# Substitutions at the interface of a minibinder and a bacterial guanylyltransferase

## The starting design

The starting design is an 84-residue minibinder that lays a helix and the edge of a β-sheet against its target, a probable molybdenum cofactor guanylyltransferase from *Aneurinibacillus*. All structures and outcomes here are predictions from modelling and scoring the interface, not measurements.

Target sequence: MEGIILAGGHSSRMGQPKELLLVEGVPLIERTRRLLTPVMDRCVIISNHPERLKMIPNEVPIYPDDIPGQGPLGGIVTAMRVATSDILFVVACDMPALEADVVLQLCDRASMLEKEYDIIYPVWSGRAHPLCALYHRRVWPFAEALLKDGRRRMFDLIDGRRTFAWDATLSFPTDPFCNINTVQDYDEFQKGERV

Starting design: MSEAEEFRERWRRYRRRPRLNVRVRTKGYDVLITINQDGMPEIAASPLSEEVARGLQRLLARYGDDAEALERAVRRFLEELERR

The predicted pose of the binder on its target:
């Protein structure tokens, strides 16, 4: 199983790259890498700005998007090209409350991807989180077809494949998937229970 | 112990035989309900909706000590959804 870390999403509302925001003194991308490293055979980073990632160990491969400007789906297509494992844990770097138990519980379901399902994703309080989820590499031709048709939404990928949803609501009383999208989100997170 | 060893040890704990493990497949649904030895409940389904999630949570709360009763109740619930 390989960990795929998607970095370098749009940060126009933040004024700085989201993956470099500090939570408890550690950049979000490094926090994310530390969650995956103990469980994954290897981790790979998808980023168009490797110069921003000097805190990442040199042995971690960093690849730019094969096709720029295609959002997270473009990053997933690149990841499936460079992956050496059939099962990929795909995660974005904008979930400051993400914890090891999420990674462990998702990975416990990985055997369902061998025959029955192509994608396993968490749902928390009615919201799906496809950018913290397991993907079988067989999804690759379908993901490429979506991009060729000009479709870039993760929802299009999820709806077009055999998916199994894990309802994480009972396992986590506080939302581990909460995103940082604005300066206000970041400030509220730092001032809340995490500061 | 290293961070890597700590994660692997937690992983082994999650792979232990669960206290409850119920899988129900119907014509329209595939549902998995697990309670680990720590008592943490987990629900997974295809498809999953808010109605499915709430119904399964209710049945788990009522029958969580009895895997056979839970399985029968879940099957009946899913079959009722399919008739609509």
């Amino acid at each position: 199983m390989e960990g795929i870390i998607l970095a370098g999403g749009h940060s126009s509302r933040m004024g700085q790259p989201k993956e470099l925001l500090l939570v408890e003194g550690v950049p979000l991308i490094e926090r994310t890498r530390r969650l995956l490293t103990p469980v994954m055979d290897r981790c790979v980073i998808i980023s168009n700005h490797p110069e921003r990632l000097k805190m990442i160990p040199n042995e971690v491969p960093i690849y730019p998007d094969d096709i720029p400007g295609q959002g997270p789906l473009g990053g997933i297509v690149t990841a499936m090209r460079v992956a050496t494992s059939d099962i990929l844990f795909v995660v974005a770097c904008d979930m400051p409350a993400l914890e090891a138990d999420v990674v462990l519980q998702l990975c416990d379901r990985a055997s369902m991807l061998e025959k029955e399902y192509d994608i396993i994703y968490p749902v928390w309080s009615g919201r799906a989180h496809p950018l913290c989820a397991l993907y079988h590499r067989r999804v690759w031709p379908f993901a490429e077809a979506l991009l060729k048709d000009g479709r870039r939404r993760m929802f299009d990928l999820i709806d077009g494949r055999r998916t199994f949803a894990w309802d994480a609501t009972l396992s986590f009383p506080t939302d581990p998937f909460c995103n940082i999208n604005t300066v206000q989100d970041y400030d509220e997170f730092q001032k809340g229970e995490r500061v | 112990m290293s961070e890597a060893e700590e994660f692997r040890e937690r992983w082994r704990r999650y792979r232990r035989r669960p206290r409850l493990n119920v899988r129900v497949r119907t014509k329209g649904y595939d549902v998995l309900i697990t309670i680990n030895q720590d008592g943490m409940p987990e629900i997974a389904a295809s498809p999953l909706s808010e109605e499915v999630a709430r119904g399964l949570q209710r049945l788990l709360a009522r029958y969580g000590d009895d895997a056979e009763a839970l399985e029968r109740a879940v099957r009946r619930f899913l079959e009722e959804l399919e008739r609509r």

On the binder's first helix, Phe7, Trp11 and Tyr14 cover a largely nonpolar patch around target Pro38, Val39 and Leu104. The binder's third strand pairs with a target strand, with backbone hydrogen bonds from Ile43 to target Asp167 and from Ala45 to target Ala165. Salt bridges join binder Arg10 to target Asp101, binder Glu42 to target Arg109, and binder Arg23 and Arg25 to target Glu116. Each trial makes one substitution in the running best, initially this design, and is judged against it.

## The helices and the paired strand

The first trial changes glutamate 3 to methionine, in the first helix, and scores about level with the running best. The glutamate has no stable partner, whereas methionine rests against target Arg34. The added contact brings no evident benefit, and the substitution is not kept.

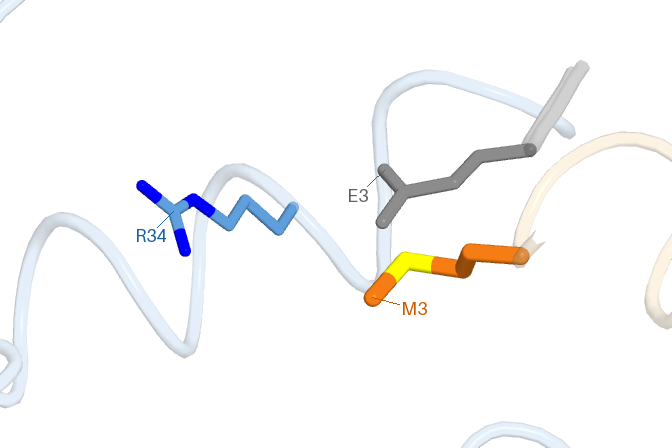
Glutamate 3 to methionine beside target Arg34, with the old side chain in gray, the new in orange and the target in blue. Only one of the repeated predictions is pictured each time, with dashes for its possible hydrogen bonds; the text goes by what most predictions agree on, which may be fewer bonds.

Changing glutamine 57 to asparagine, in the second helix, is computed to be strongly unfavorable. Glutamine lies against target Leu170, and the variant cannot be placed reliably on the target. Asparagine keeps the amide but is one methylene shorter, so reach may matter here.

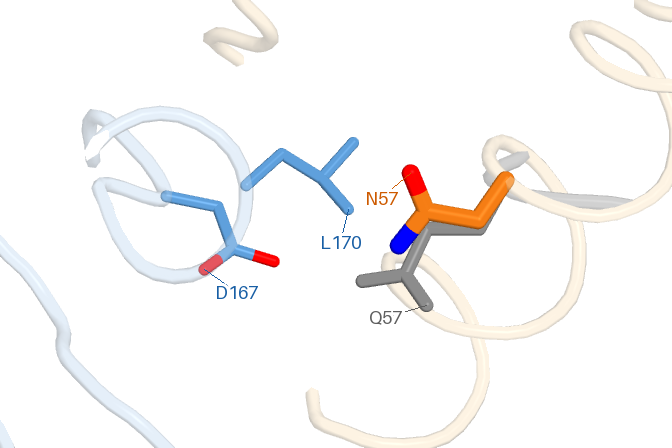
Glutamine 57 to asparagine, overlaid on the earlier design's pose, with target Asp167 and Leu170.

Isoleucine 43 to arginine, in the third strand, scores far below the running best. Besides pairing through its backbone, isoleucine contacts target Asp167 and Leu170. Arginine might seem a partner for the aspartate, but the modelled complex becomes uncertain, perhaps because it loses a nonpolar, β-branched residue well suited to a strand.

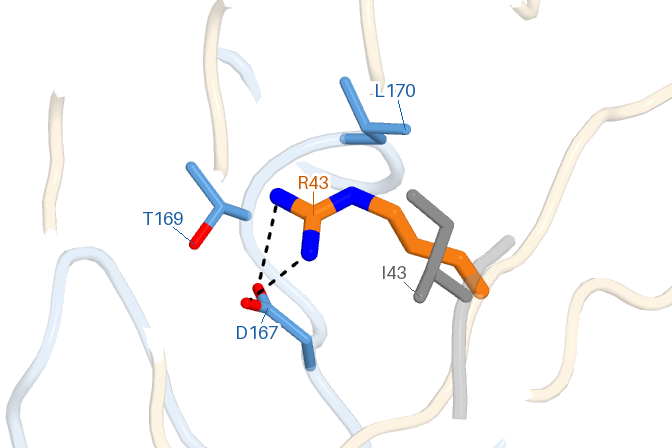
Isoleucine 43 to arginine, with target Asp167, Thr169 and Leu170.

Further along that strand, alanine 45 to phenylalanine is markedly inferior by the score. Alanine hydrogen-bonds through its backbone to target Ala165, while the variant has no dependable binding geometry. A rigid ring may be hard to accommodate beside the paired backbones.

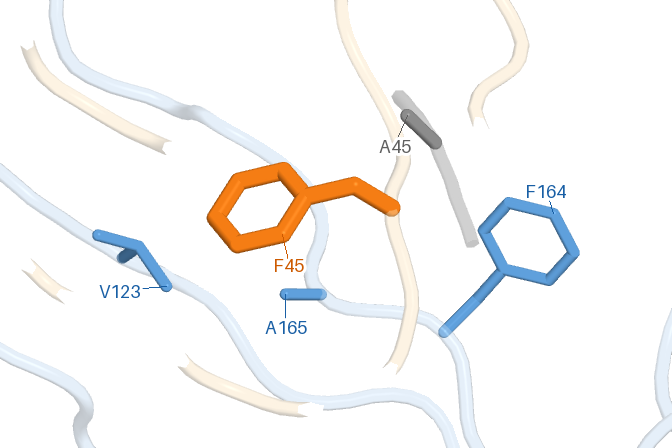
Alanine 45 to phenylalanine, with target Val123, Phe164 and Ala165.

In the loop that follows, leucine 48 to glutamine scores far below the running best. Leucine sits against target Val123, Ala165 and Asp167; with glutamine, the binder's placement is in doubt. A polar amide is probably a poor cover for the nonpolar valine and alanine.

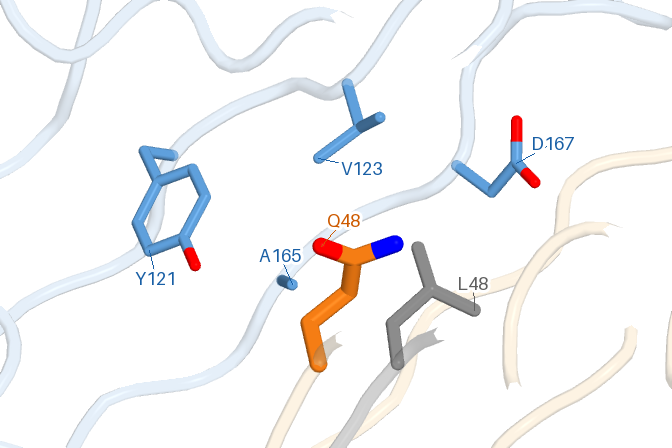
Leucine 48 to glutamine, with target Tyr121, Val123, Ala165 and Asp167.

Alanine 53 to lysine, in the second helix, is computed to be highly unfavorable. Alanine only grazes target Asp167, and although lysine could in principle form a salt bridge there, no trustworthy complex emerges. So faint a contact does not explain the loss, though space may be limited.

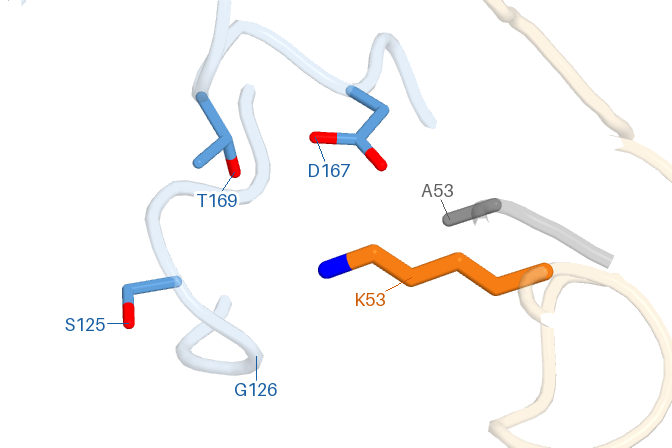
Alanine 53 to lysine, with target Ser125, Gly126, Asp167 and Thr169.

At the end of the third strand, serine 46 to valine is far inferior by the score. Serine fits against target Tyr117 and Phe164 and hydrogen-bonds to the backbone of target Thr163. Valine removes the hydroxyl and adds a branch, either of which could explain why the variant docks without confidence.

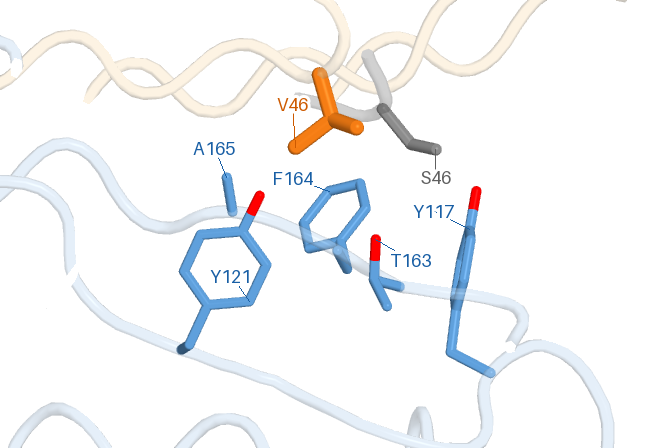
Serine 46 to valine, overlaid on the earlier design's pose, near target Tyr117, Thr163 and Phe164.

Phenylalanine 7 to tryptophan, in the first helix, is computed to be neutral. The larger ring keeps the contacts with target Pro38, Val39 and Ala100 and also reaches Leu104. More aromatic surface thus appears to be tolerated without being useful.

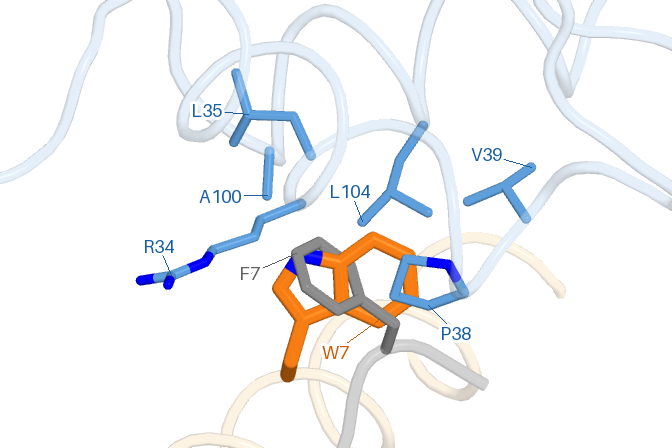
Phenylalanine 7 to tryptophan, near target Pro38, Val39, Ala100 and Leu104.

Serine 46 to phenylalanine scores far below the running best. A ring could conceivably stack with target Tyr117 or Phe164, but it cannot replace serine's hydrogen bond to target Thr163, and the binder's position is unresolved. Together with the valine result, this suggests a site that needs a small polar residue.

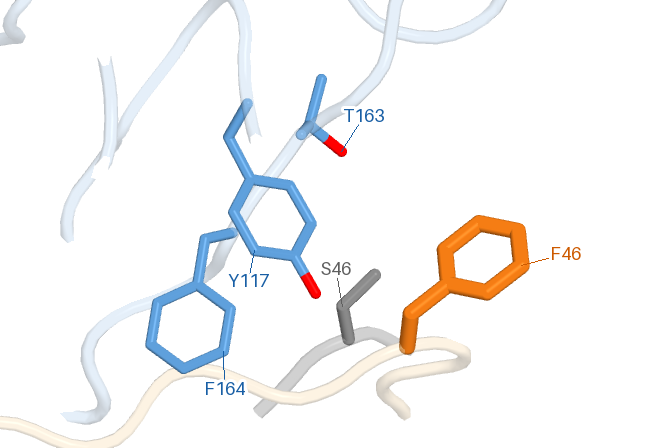
Serine 46 to phenylalanine, overlaid on the earlier design's pose, with target Tyr117, Thr163 and Phe164.

## The charged side chains

In the first strand, arginine 25 to glutamate is computed to be unfavorable, and the starting design remains the running best. The substitution puts an acid in place of a salt-bridge partner of target Glu116, and no reliable arrangement is found. Repulsion is a likely cause, particularly as binder Asp30 already lies near that glutamate.

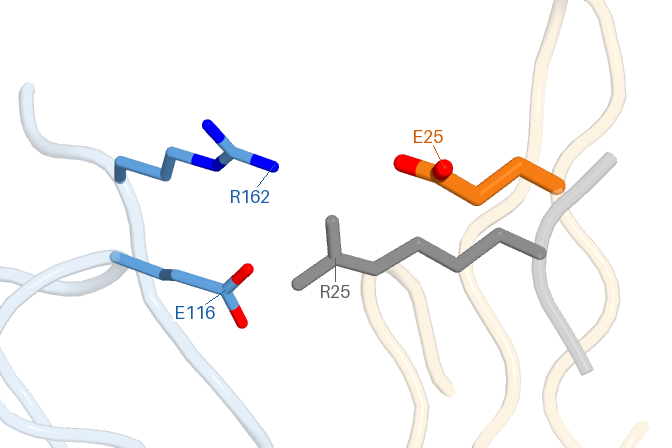
Arginine 25 to glutamate, with target Glu116 and Arg162.

In the third strand, glutamate 42 to alanine scores far above the running best and is carried forward. The salt bridge to target Arg109 disappears, and alanine only brushes target Gln105, Arg109 and Trp166. Binder Met40 gains contact with target Asp101 and Gln105, while binder Ile43 loses its packing against target Asp167. Possibly the glutamate costs more in crowding or lost hydration than its salt bridge repays.

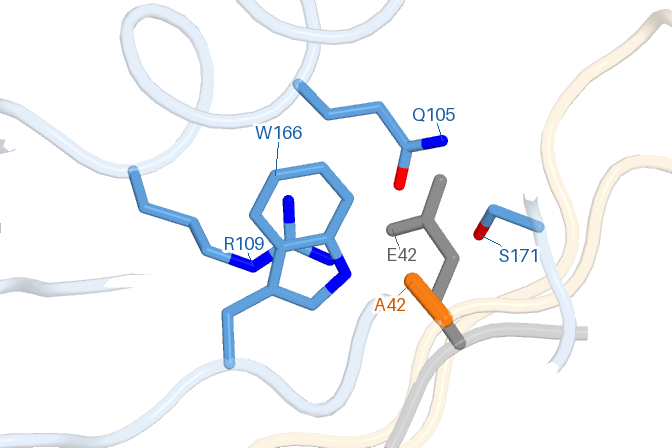
Glutamate 42 to alanine, with target Gln105, Arg109, Trp166 and Ser171.

Glutamine 57 to arginine leaves the score essentially unchanged and is not retained. In the running best, this second-helix glutamine hydrogen-bonds to target Asp167 and touches Leu170. Arginine makes a salt bridge to that aspartate and contacts target Thr169 and Leu170, while binder Ile43 regains its packing against the aspartate. Considering the asparagine result, sufficient length seems to matter more than charge.

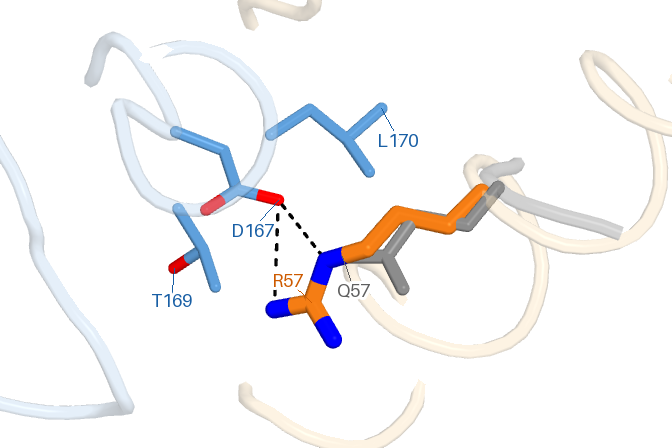
Glutamine 57 to arginine, with target Asp167, Thr169 and Leu170.

## The packing faces of the strand and first helix

Alanine 44 to phenylalanine, in the middle of the third strand, is superior by the score and joins Ala42 in the running best. Alanine touches target Phe164 and Trp166; the ring keeps these contacts and extends to target Gln105 and Arg109, plausibly filling spare room between the target's strand and helix. Binder Trp11, Leu32 and Pro41 gain packing against target Asp108, Arg109 and Ser171 respectively, although binder Ile43 loses target Leu170.

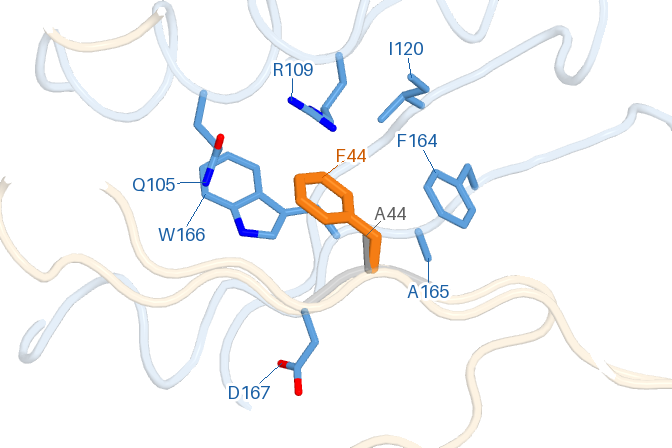
Alanine 44 to phenylalanine, near target Gln105, Arg109, Phe164 and Trp166.

In the first helix, phenylalanine 7 to isoleucine is computed to be favorable and is also carried forward. Isoleucine retains target Pro38 and Ala100, gives up Val39 and Leu104, and picks up Leu35. Binder Ala4 and Arg8 now meet target Pro38 as well. The compact side chain may let the helix settle closer than either aromatic ring allows.

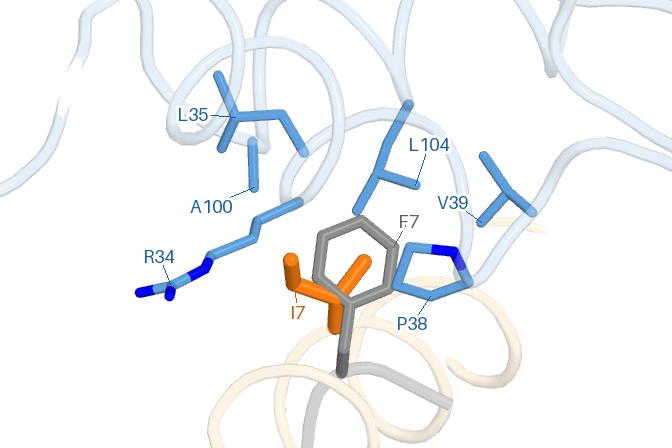
Phenylalanine 7 to isoleucine, near target Leu35, Pro38, Val39, Ala100 and Leu104.

Alanine 45 to leucine scores on a par with the running best, so alanine stays. The strand's backbone bond to target Ala165 persists, and leucine adds packing against that residue. Binder Leu48 exchanges target Asp167 for Tyr121, and binder Ala53 meets the aspartate. The contacts appear to be redistributed without net gain.

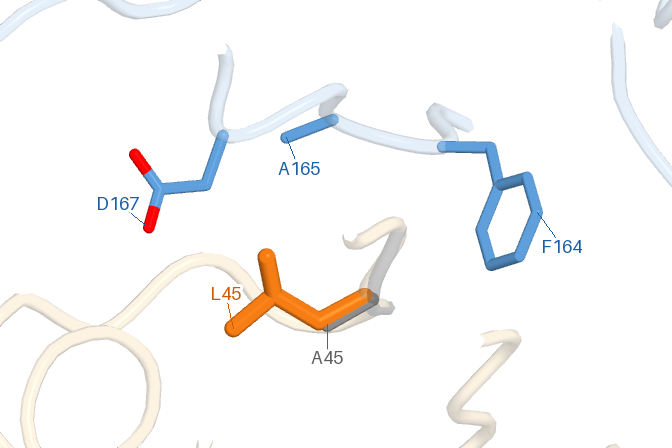
Alanine 45 to leucine, with target Phe164, Ala165 and Asp167.

Changing phenylalanine 44 to alanine is inferior by the score, and phenylalanine is retained. Alanine still touches target Phe164 and Trp166 but falls short of Gln105 and Arg109. Binder Ala4, Leu32 and Ala42 also lose contacts, which gains at binder Asp30 and Ile43 apparently do not offset. The ring therefore still contributes with Ile7 in the binder.

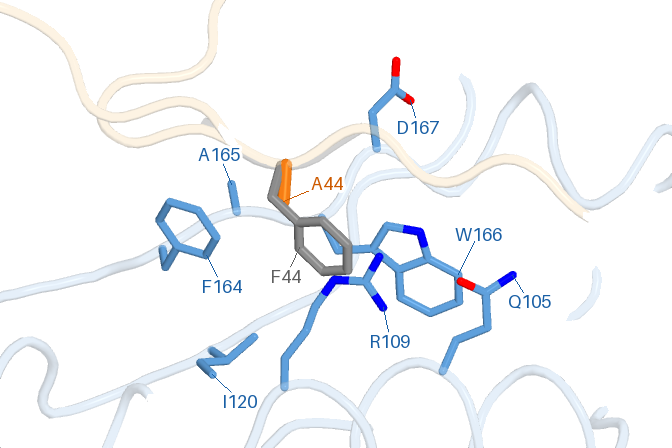
Phenylalanine 44 to alanine, near target Gln105, Arg109, Phe164 and Trp166.

Alanine 45 to phenylalanine, now made in the current running best, scores below it and is set aside. This time the backbone bond to target Ala165 holds, and the ring leans on that residue. Binder Phe44 shifts from target Gln105 to Ile120, binder Leu48 loses target Val123, and binder Ala4 loses target Pro38, though binder Asp30 gains target Phe164. The ring seems to disturb its neighbours more than leucine does.

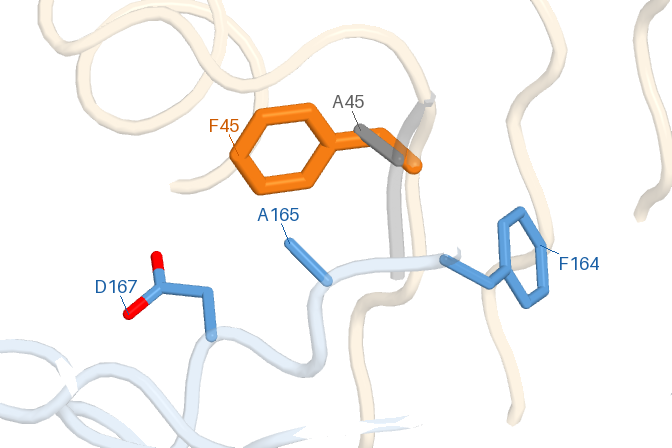
Alanine 45 to phenylalanine, with target Phe164, Ala165 and Asp167.

Tyrosine 14 to leucine, in the first helix, is computed to make little difference and is not adopted. Leucine preserves the packing against target Leu104, Gln105 and Asp108 but lacks tyrosine's hydrogen bond to target Asp101. Binder Arg10 loses target Leu104, and binder Ala42 and Phe44 lose target Gln105. Nonpolar coverage appears sufficient at this position.

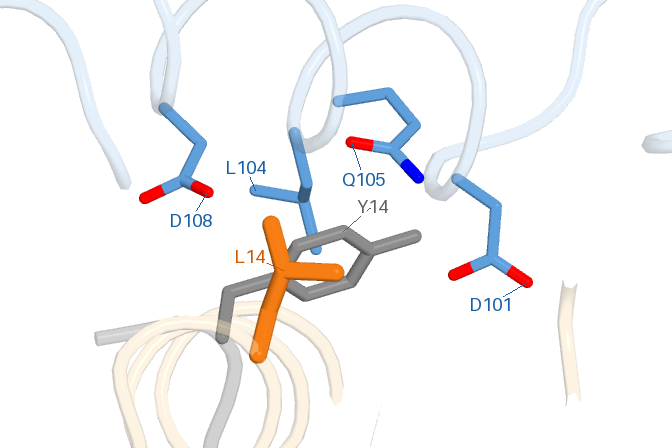
Tyrosine 14 to leucine, with target Asp101, Leu104, Gln105 and Asp108.

## The interface as a whole

The best design overall combines phenylalanine 7 to isoleucine, glutamate 42 to alanine and alanine 44 to phenylalanine. It scores far above the starting design, and its interface is predicted with confidence.

Final design: MSEAEEIRERWRRYRRRPRLNVRVRTKGYDVLITINQDGMPAIFASPLSEEVARGLQRLLARYGDDAEALERAVRRFLEELERR

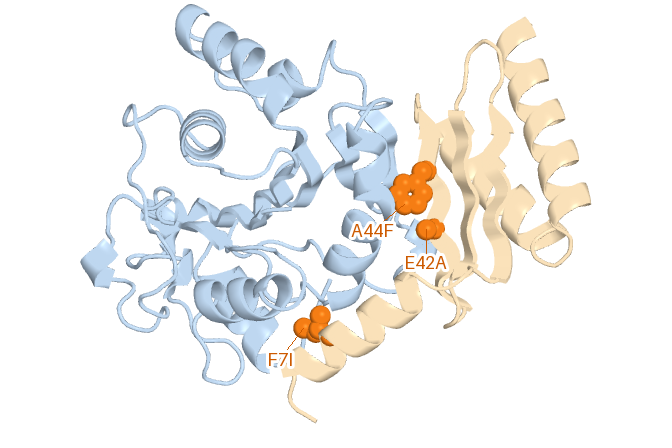
The final complex, with the target in pale blue, the binder in pale orange and the side chains that differ from the start as orange spheres.

The predictions favor a binder whose edge strand pairs with target Ala165 and Asp167. Along that strand they prefer nonpolar isoleucine at 43, small alanine at 42, an aromatic ring at 44 against target Phe164 and Trp166, alanine or leucine at 45, and a small hydrogen-bonding serine at 46. Nearby, they favor nonpolar leucine at binder position 48 and a long polar side chain at 57.

On the binder's first helix, the preferred arrangement is a compact aliphatic residue at 7 and tyrosine or leucine at 14, alongside Arg10 and Trp11, which contact the target but are untested. The predictions argue against glutamate at binder positions 25 and 42, long cations at 43 and 53, phenylalanine at 45, larger nonpolar residues at 46, an amide at 48 and a shortened side chain at 57.